# Interface edits in a minibinder against a GrpB family protein

Target, a GrpB family protein: MYLYPYNPLWKDYFALEEALLRQHISCDIEIFHVGSTAVDGLVAKNCIDILGVVQSISEFDMHAGPLPAVGYTNRGEYGIKGRRYFVGERIEPSYKIHLHVFEKGHAQIQRHRNFVALMRADPKRVQALNNFKRLLSEQFPHNKGAYQQAKAPFYTQLLG

Starting binder: MSKISPENKEKIEELKKEAKEEMEDEEEKEKVLAFLDYVANSKKSNKWRKKMLEFVGLYLMMQ

Computed backbone of the complex, before any changes:
């Protein structure tokens, strides 16, 4: 999958999607920008990850019916128990959307929020993760020679 | 020869399980699993292993 340099417009795309979600979801919901696009300077897939936190997942289910009509395809739990997962795509401007909804108290909530907090706390961590993503995406393991050579450059890229 | 520490060995198994259970993209999953084997078998120090495993953990958190 292709990695994009950090795009400051990703925050604007999130703001548009948050407004749309609040317009069409009538139950109380907390909405957070999460994932790589929420972190200044972090390379990412061109996908806006959104975390929704609700008091009751069954209540959310009763109020999520409008979402498909505005481009949010319901995927159910899609492998994570207690999640409601939606995917979408916009064309102009072009970006993908992943919406993850959990009931308050679900462990995945802190997992999503902690990632953003950890990355925002230390710019060196952002640079190191960018280098790691590029190594995995571009070099590893498609070329066994590059894998062996990446040993030293990978270490150098990440530590100094 | 740098012998892998019990702590790093345990973390590698934890991260492998997480990748197998949570990653949807099979190509990316294969890359993560192969990288974890690389870290386990590296001649580098256990301090280096710990740092690499922290990056894998961060990478998996954004999945």
């Amino acid at each position: 999958m292709y990695l994009y340099p950090y795009n400051p417009l990703w925050k604007d795309y999130f703001a548009l999607e948050e407004a749309l979600l609040r317009q069409h979801i009538s139950c109380d919901i907390e909405i957070f920008h999460v994932g790589s696009t929420a972190v200044d300077g972090l390379v990412a897939k061109n996908c806006i990850d959104i975390l929704g936190v609700v008091q009751s997942i069954s209540e959310f289910d009763m109020h999520a019916g409008p979402l498909p009509a505005v481009g949010y395809t319901n995927r159910g739990e899609y492998g994570i128990k207690g999640r409601r997962y939606f995917v979408g795509e916009r064309i102009e401007p072009s970006y993908k959307i992943h919406l993850h909804v959990f009931e308050k108290g679900h462990a995945q909530i802190q997992r999503h929020r902690n990632f953003v907090a950890l990355m925002r706390a230390d710019p060196k961590r952002v640079q190191a993760l960018n280098n790691f993503k590029r190594l995995l995406s571009e070099q590893f393991p498609h070329n066994k020679g590059a894998y062996q050579q990446a040993k030293a450059p990978f270490y150098t890229q990440l530590l100094g | 020869m740098s012998k892998i520490s019990p702590e790093n060995k345990e973390k590698i198994e934890e991260l492998k399980k997480e990748a197998k259970e949570e990653m949807e993209d099979e190509e990316e999953k294969e890359k993560v699993l192969a990288f974890l084997d690389y870290v386990a078998n590296s001649k580098k120090s256990n301090k280096w292993r710990k740092k690499m495993l922290e990056f894998v953990g961060l990478y998996l958190m954004m999945q």

All structures and outcomes described here are computed rather than measured.

## The end of helix 3 and the charged contacts

Variant 1 combines Y59L and M62E. Binder Tyr59 lies against target Phe132, Lys133 and Leu136, and binder Met62 against target Phe115 and Lys133. The pair makes for a far better predicted binder and becomes the baseline. Leu59 retains target Phe132 and Lys133, while Glu62 stays against target Phe115, hydrogen-bonds to Ser36 and forms a salt bridge with Lys133. These polar partners plausibly suit glutamate better than methionine, although neither edit is isolated.

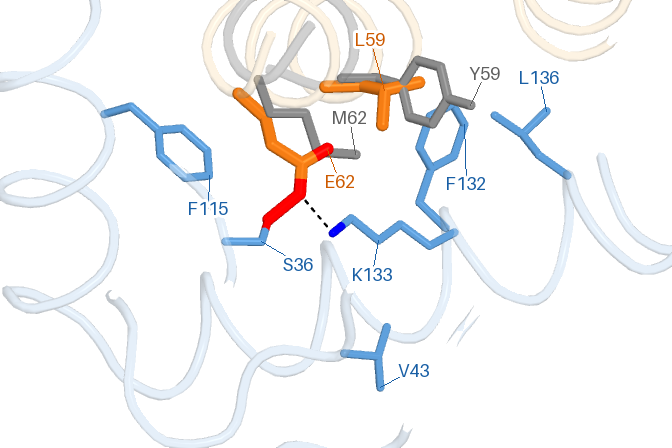
Y59L and M62E near target Ser36, Phe115, Phe132 and Lys133, with old side chains gray, new ones orange and target residues blue. These views use one predicted model apiece and draw its polar contacts as dashes; the text goes by what most predictions agree on, which may be fewer bonds.

Variant 2 applies E22K and E62F to two glutamates that pair with target Arg111 and Lys133, respectively. The predicted change in binding is a large decrease. Lys22 puts a positive charge beside target Arg111, and Phe62 meets target Gly35 and Phe115 without the former polar bonds. Repulsion and lost pairing may both contribute.

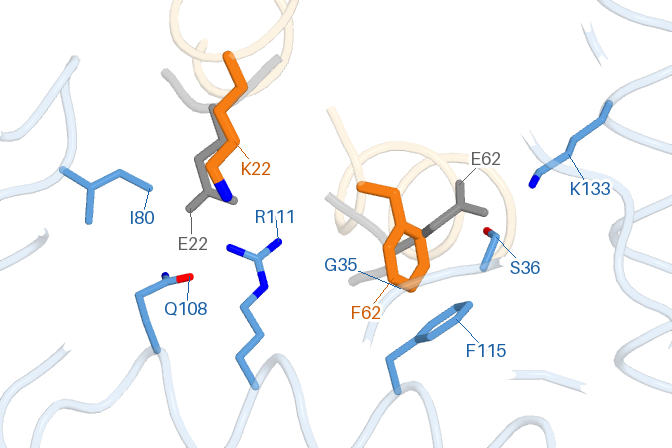
E22K and E62F with target Ser36, Arg111, Phe115 and Lys133.

Variant 3 joins E62F to K31R, at a helix 2 lysine resting on target Phe140. These edits leave the modelled hold far looser than the baseline's. Arg31 adds contact with target Leu136 and Ser137, but Phe62 reaches only target Gly35. Suspicion falls on the recurring E62F, without clearing K31R.

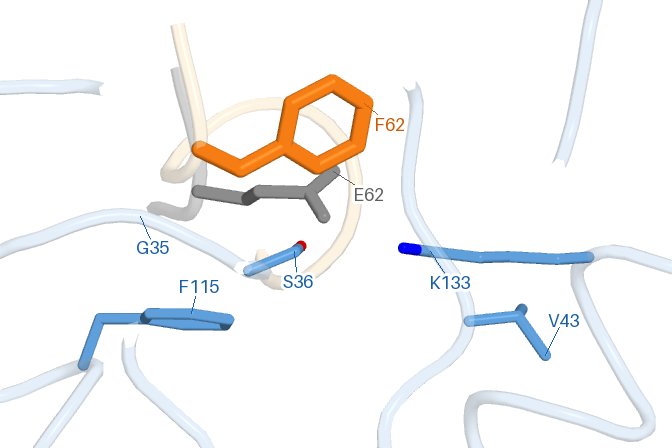
E62F with target Gly35, Ser36, Phe115 and Lys133.

## The middle of helix 3

Variant 4 carries F55L and L58K. Binder Phe55 contacts target Ala128, Phe132 and Leu158, and binder Leu58 contacts target Arg125 and Leu129. The result is a worse predicted binder. Leu55 loses target Leu158, and Lys58 only grazes target Phe115, Met119 and Arg125. Lysine is probably ill suited to a largely nonpolar patch bordered by arginine.

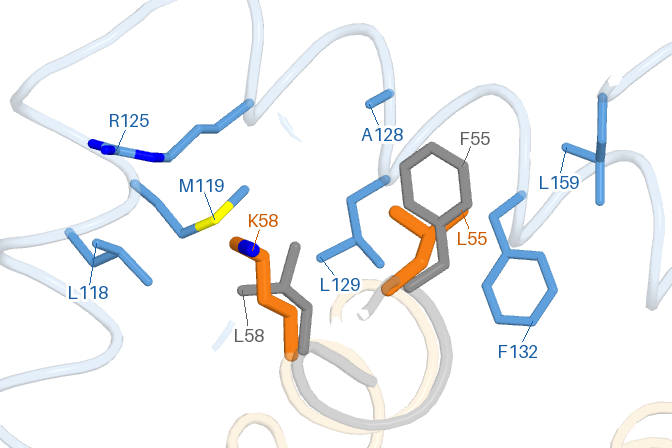
F55L and L58K with target Met119, Arg125, Ala128 and Phe132.

Variant 5 changes the same phenylalanine alone, through F55T. Computed binding increases, and the edit joins the baseline. Thr55 sits against target Ala128, Leu129 and Phe132. The pose shifts, and binder Lys31 gains hydrogen bonds to the backbone of target Leu136 and Glu138. The smaller side chain may let the binder settle more favorably, despite some contacts lost elsewhere.

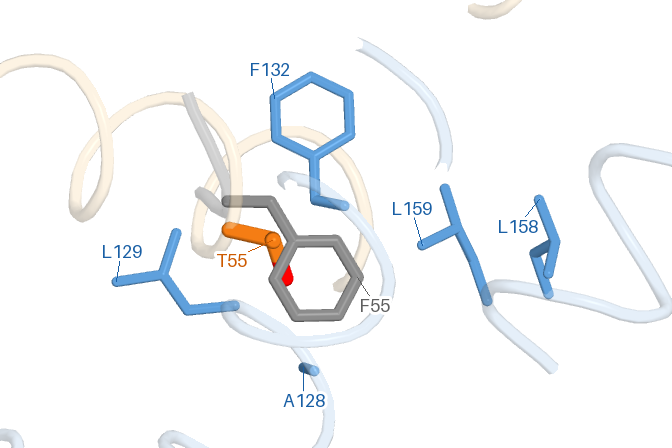
F55T with target Ala128, Leu129, Phe132 and Leu158.

Variant 6 makes L60I, at a residue whose backbone hydrogen-bonds to target Arg111. The edit leaves the predicted hold about as it was. Ile60 preserves that bond, which presumably depends little on the choice between these similar side chains. Leucine stays in the baseline.

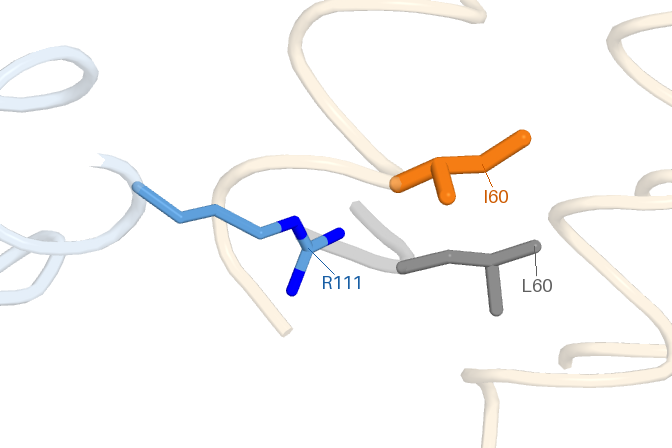
L60I beside target Arg111.

Variant 7 pairs K44Q with L59V. Binder Lys44, in a loop, brushes target Thr156, while binder Leu59 rests among target Leu129, Phe132, Lys133 and Leu136. The pair makes for a much worse binder in the model. Gln44 hydrogen-bonds to target Thr156, but Val59 loses target Lys133 and Leu136, suggesting that valine is too short here.

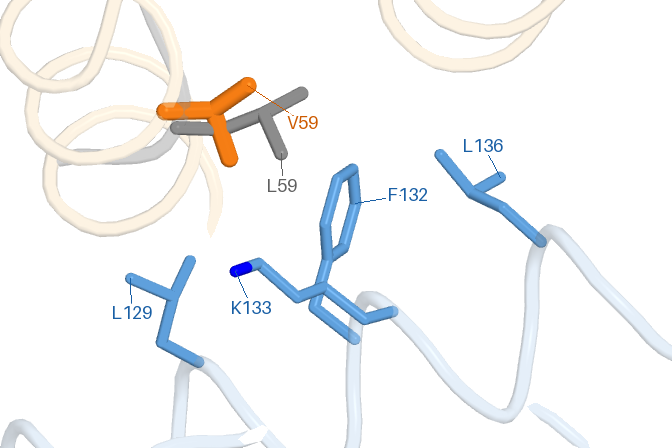
L59V with target Leu129, Phe132, Lys133 and Leu136.

Variant 8 introduces K44W, L58F and L60F. Beforehand, binder Lys44 skims target Thr156, Leu58 lies on target Leu118, Met119 and Arg125, and Leu60 bonds to target Arg111. Predicted binding falls sharply. Trp44 meets target Tyr155 and Phe58 adds target Phe115 and Leu129, whereas Phe60 loses the backbone bond. The three rings may be too bulky to fit well, even with the added contact.

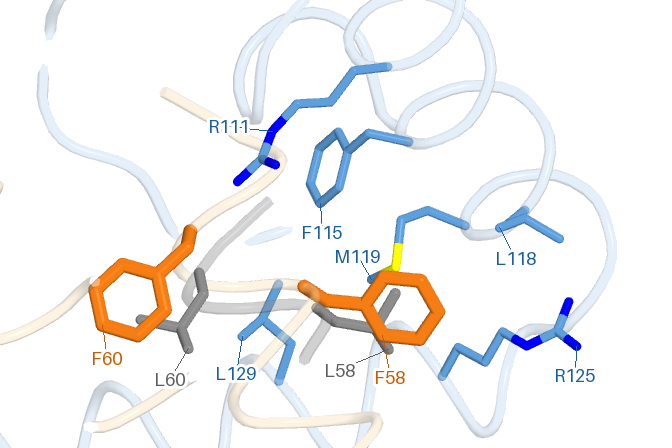
L58F and L60F with target Arg111, Phe115, Met119 and Arg125.

## Helix 2 and the region around target Arg111

Variant 9 makes the single edit F35L in helix 2, where the binder's ring touches target Phe132, Leu135, Tyr155 and Leu159. This leaves the expected hold far looser. Leu35 retains only target Phe132. Since leucine is also hydrophobic, the ring's reach and flat surface appear to be what this cluster needs.

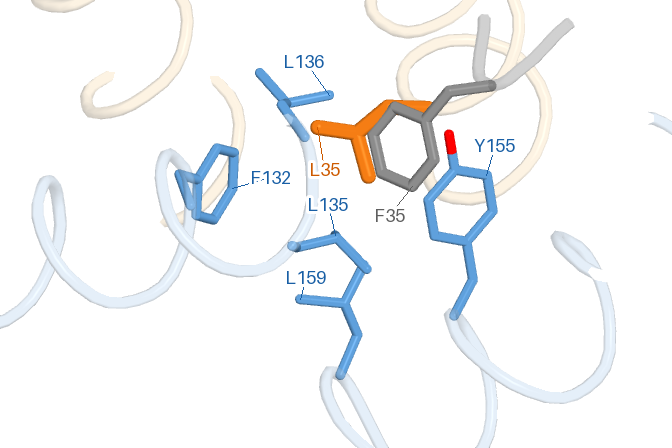
F35L with target Phe132, Leu135, Tyr155 and Leu159.

Variant 10 combines E22R, D37M and T55H. Binder Glu22 pairs with target Arg111, binder Asp37 has no persistent target contact, and Thr55 touches target Ala128, Leu129 and Phe132. Together the edits make for a far worse predicted binder. In a shifted pose, Arg22 hydrogen-bonds to target Gln108 but lies against the like-charged Arg111. His55 keeps only target Phe132, and binder Met37 remains unengaged. Repulsion and a poorer fit at position 55 are both plausible causes.

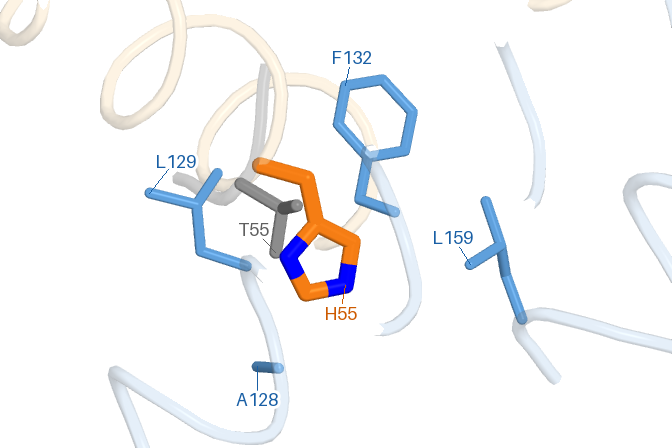
T55H with target Ala128, Leu129 and Phe132.

Variant 11 carries E22Y, L60H and E62R. Binder Glu22 and Leu60 both engage target Arg111, and Glu62 bonds to target Ser36 and Lys133. Computed binding drops steeply. No reliable pose emerges, so contacts cannot explain the result, although arginine near target Lys133 could be repelled.

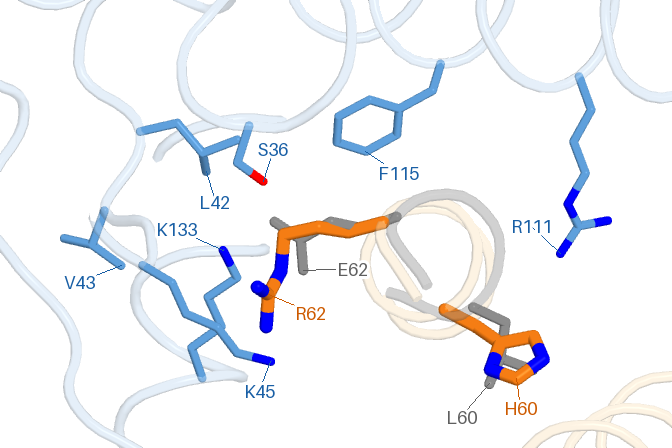
L60H and E62R, overlaid on the earlier pose, with target Ser36, Arg111 and Lys133.

Variant 12 carries E22L, K51E and L60I. It again alters the two binder residues at target Arg111, along with binder Lys51, which has no lasting target contact. The edits leave the predicted hold tighter, and all three enter the baseline. Leu22 lies against target Arg111 in place of the salt bridge, Ile60 only grazes that arginine, and Glu51 stays unengaged. Elsewhere, binder Glu24 gains a salt bridge with target Arg83, and binder Lys31 a backbone hydrogen bond to target Tyr155. Because L60I alone is about neutral, the benefit probably involves E22L, K51E or the combination.

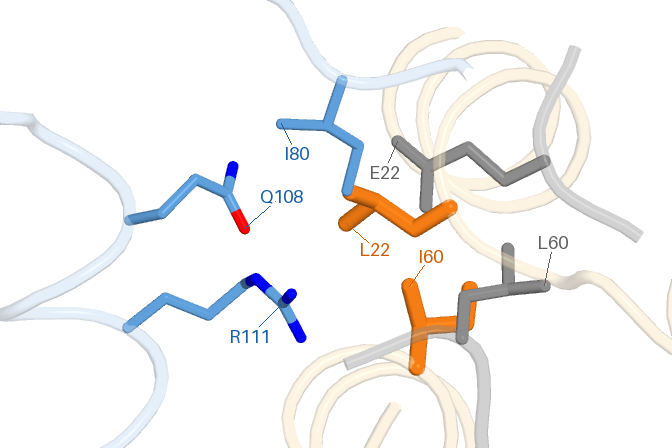
E22L and L60I with target Ile80, Gln108 and Arg111.

## The loop after helix 1 and the face of helix 3

Variant 13 applies E24I and E62L. Binder Glu24 touches target Tyr78 and pairs with Arg83, while binder Glu62 bonds to target Ser36 and Lys133. The predicted effect is a large decrease in binding. The binder cannot be placed with confidence, so the removal of two salt bridges is only a possible explanation.

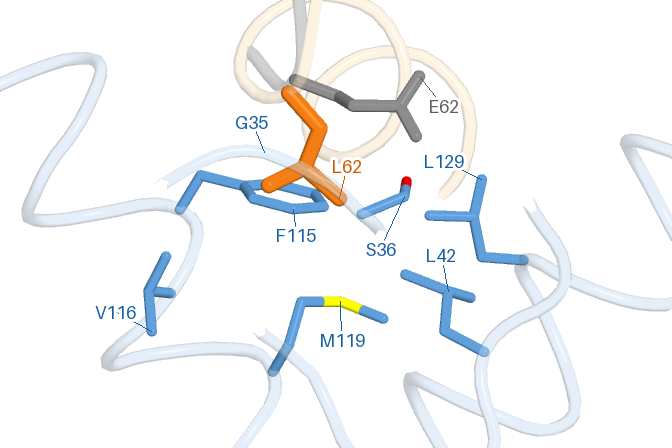
E62L, overlaid on the earlier pose, with target Gly35, Ser36 and Phe115.

Variant 14 combines T55F and L59V. Both old side chains touch target Leu129 and Phe132, with Thr55 also reaching target Ala128, and Leu59 reaching target Lys133 and Leu136. The modelled hold becomes far looser. Phe55 keeps threonine's partners, but Val59 retains only target Phe132. The pose shifts, and binder Lys31 loses its bonds to target Leu136 and Glu138. Reversing a favorable edit and shortening residue 59 probably both cost.

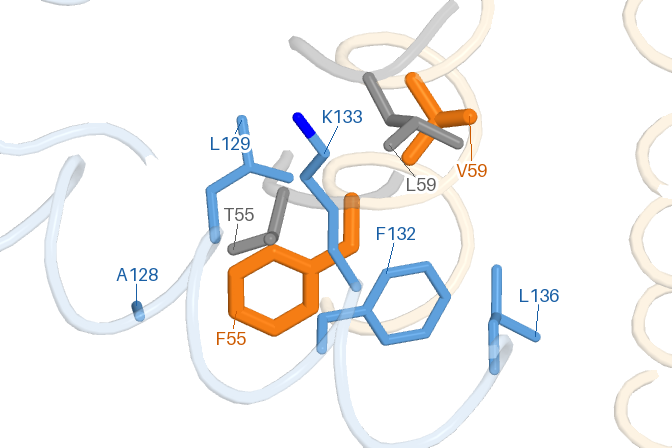
T55F and L59V with target Ala128, Phe132, Lys133 and Leu136.

Variant 15 makes L59F alone, at the leucine between target Leu129, Phe132, Lys133 and Leu136. This makes for an essentially unchanged predicted binder, and leucine is retained. Phe59 touches the same residues, suggesting that the site accepts either an aliphatic or an aromatic group with enough reach.

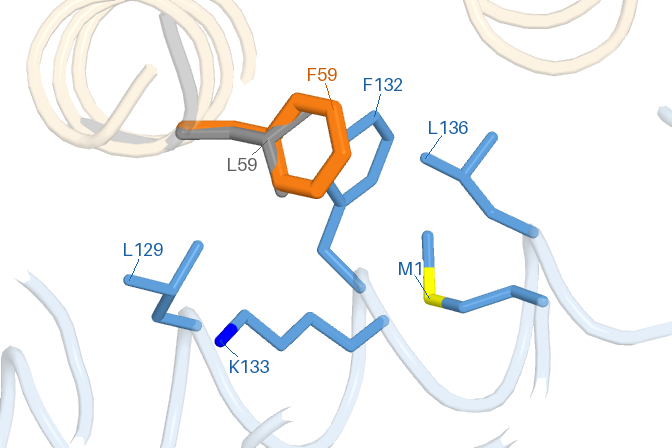
L59F with target Leu129, Phe132, Lys133 and Leu136.

Variant 16 makes E62Q, at the glutamate contacting target Ser36, Phe115 and Lys133. Computed binding shows little change, and glutamate stays. Gln62 hydrogen-bonds to both target Ser36 and Lys133 and still rests on Phe115. Hydrogen bonding therefore seems to matter more here than a formal charge.

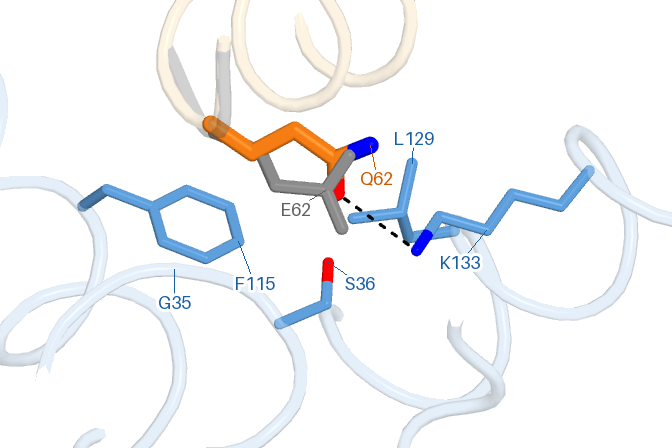
E62Q with target Ser36, Phe115 and Lys133.

## Contacts across helices 2 and 3

Variant 17 introduces L22F, K31E and F35H. Binder Leu22 touches target Arg111, Lys31 bonds to the backbone of target Leu136 and Glu138, and Phe35 lies on target Phe132, Leu135 and Tyr155. The edits leave the predicted hold much looser. Phe22 still meets target Arg111, but Glu31 keeps only target Phe140, and His35 only target Phe132. Glutamate's side chain cannot donate hydrogen bonds to backbone carbonyls, and histidine is more polar than phenylalanine, so either edit could be responsible.

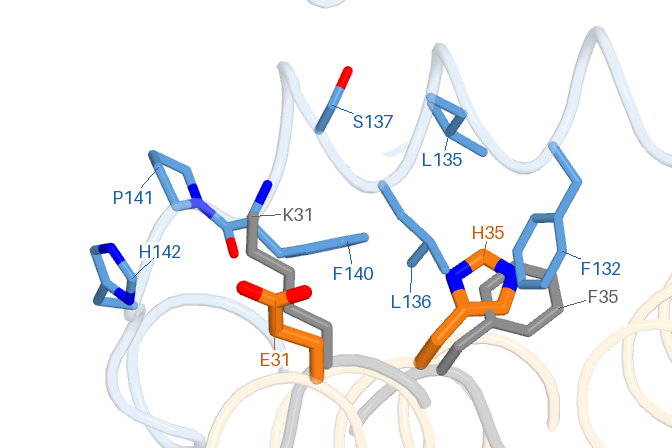
K31E and F35H with target Phe132, Leu135, Leu136 and Phe140.

Variant 18 carries L58I, M61K and E62F. Binder Leu58 contacts target Leu118, Met119 and Arg125; Met61 contacts target Arg111, Asn114, Phe115 and Leu118; and Glu62 bonds to target Ser36 and Lys133. The set makes for a far worse predicted binder. With no dependable pose, the cause is uncertain, but a positive charge near target Arg111 and the loss of polar bonding at binder position 62 are candidates.

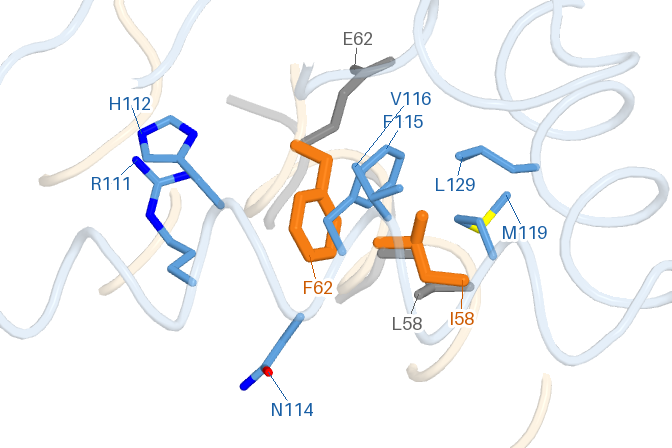
L58I and E62F, overlaid on the earlier pose, with target Arg111, Phe115 and Met119.

Variant 19 combines E28R, K43N and V56Y. Binder Glu28 pairs with target Lys45, binder Lys43 has no stable target contact, and Val56 touches target Phe132. Expected binding decreases greatly. The pose is unresolved, leaving charge reversal near target Lys45 and crowding at Phe132 as conjectures.

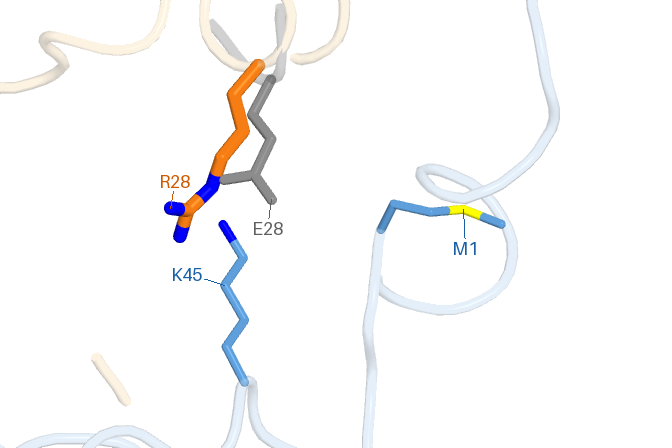
E28R, overlaid on the earlier pose, with target Met1 and Lys45.

## The whole interface

The best design is variant 12, which carries E22L, K51E, F55T, Y59L, L60I and M62E. It is predicted to bind far better than the starting binder, through a confidently modelled interface.

Final binder: MSKISPENKEKIEELKKEAKELMEDEEEKEKVLAFLDYVANSKKSNKWRKEMLETVGLLIMEQ

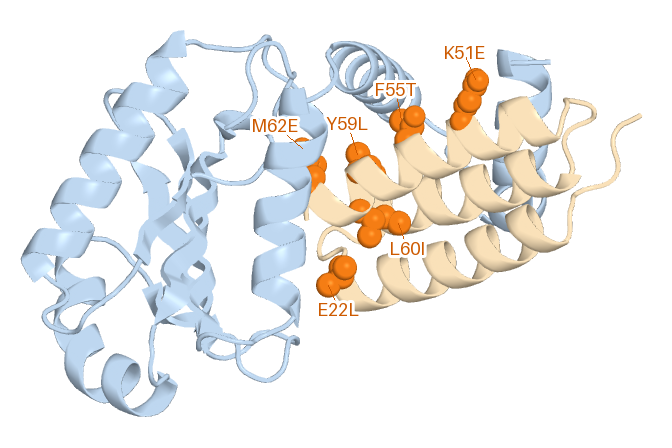
The final complex, with the target pale blue, the binder pale orange and side chains that differ from the start as orange spheres.

The predictions favor a hydrophobic center built around target Phe132. On the binder, this means phenylalanine at position 35, leucine or phenylalanine at 59, and the compact threonine rather than phenylalanine at 55. Binder Val56, Leu58 and Met61 extend this surface, although none is tested alone.

Around that center, the predictions favor glutamate or glutamine at binder position 62, bonding to target Ser36 and Lys133. They are also consistent with keeping binder Lys31 as a donor to the target backbone, and binder Glu24 and Glu28 opposite target Arg83 and Lys45. Binder position 22 can give up its salt bridge and lay a leucine against target Arg111.

The clearest edit to avoid is shrinking binder Phe35 to leucine. Combined edits also argue, less directly, against valine at 59, nonpolar side chains at 62, and positive charges at 22, 28, 58, 61 or 62, each of which faces a target arginine or lysine.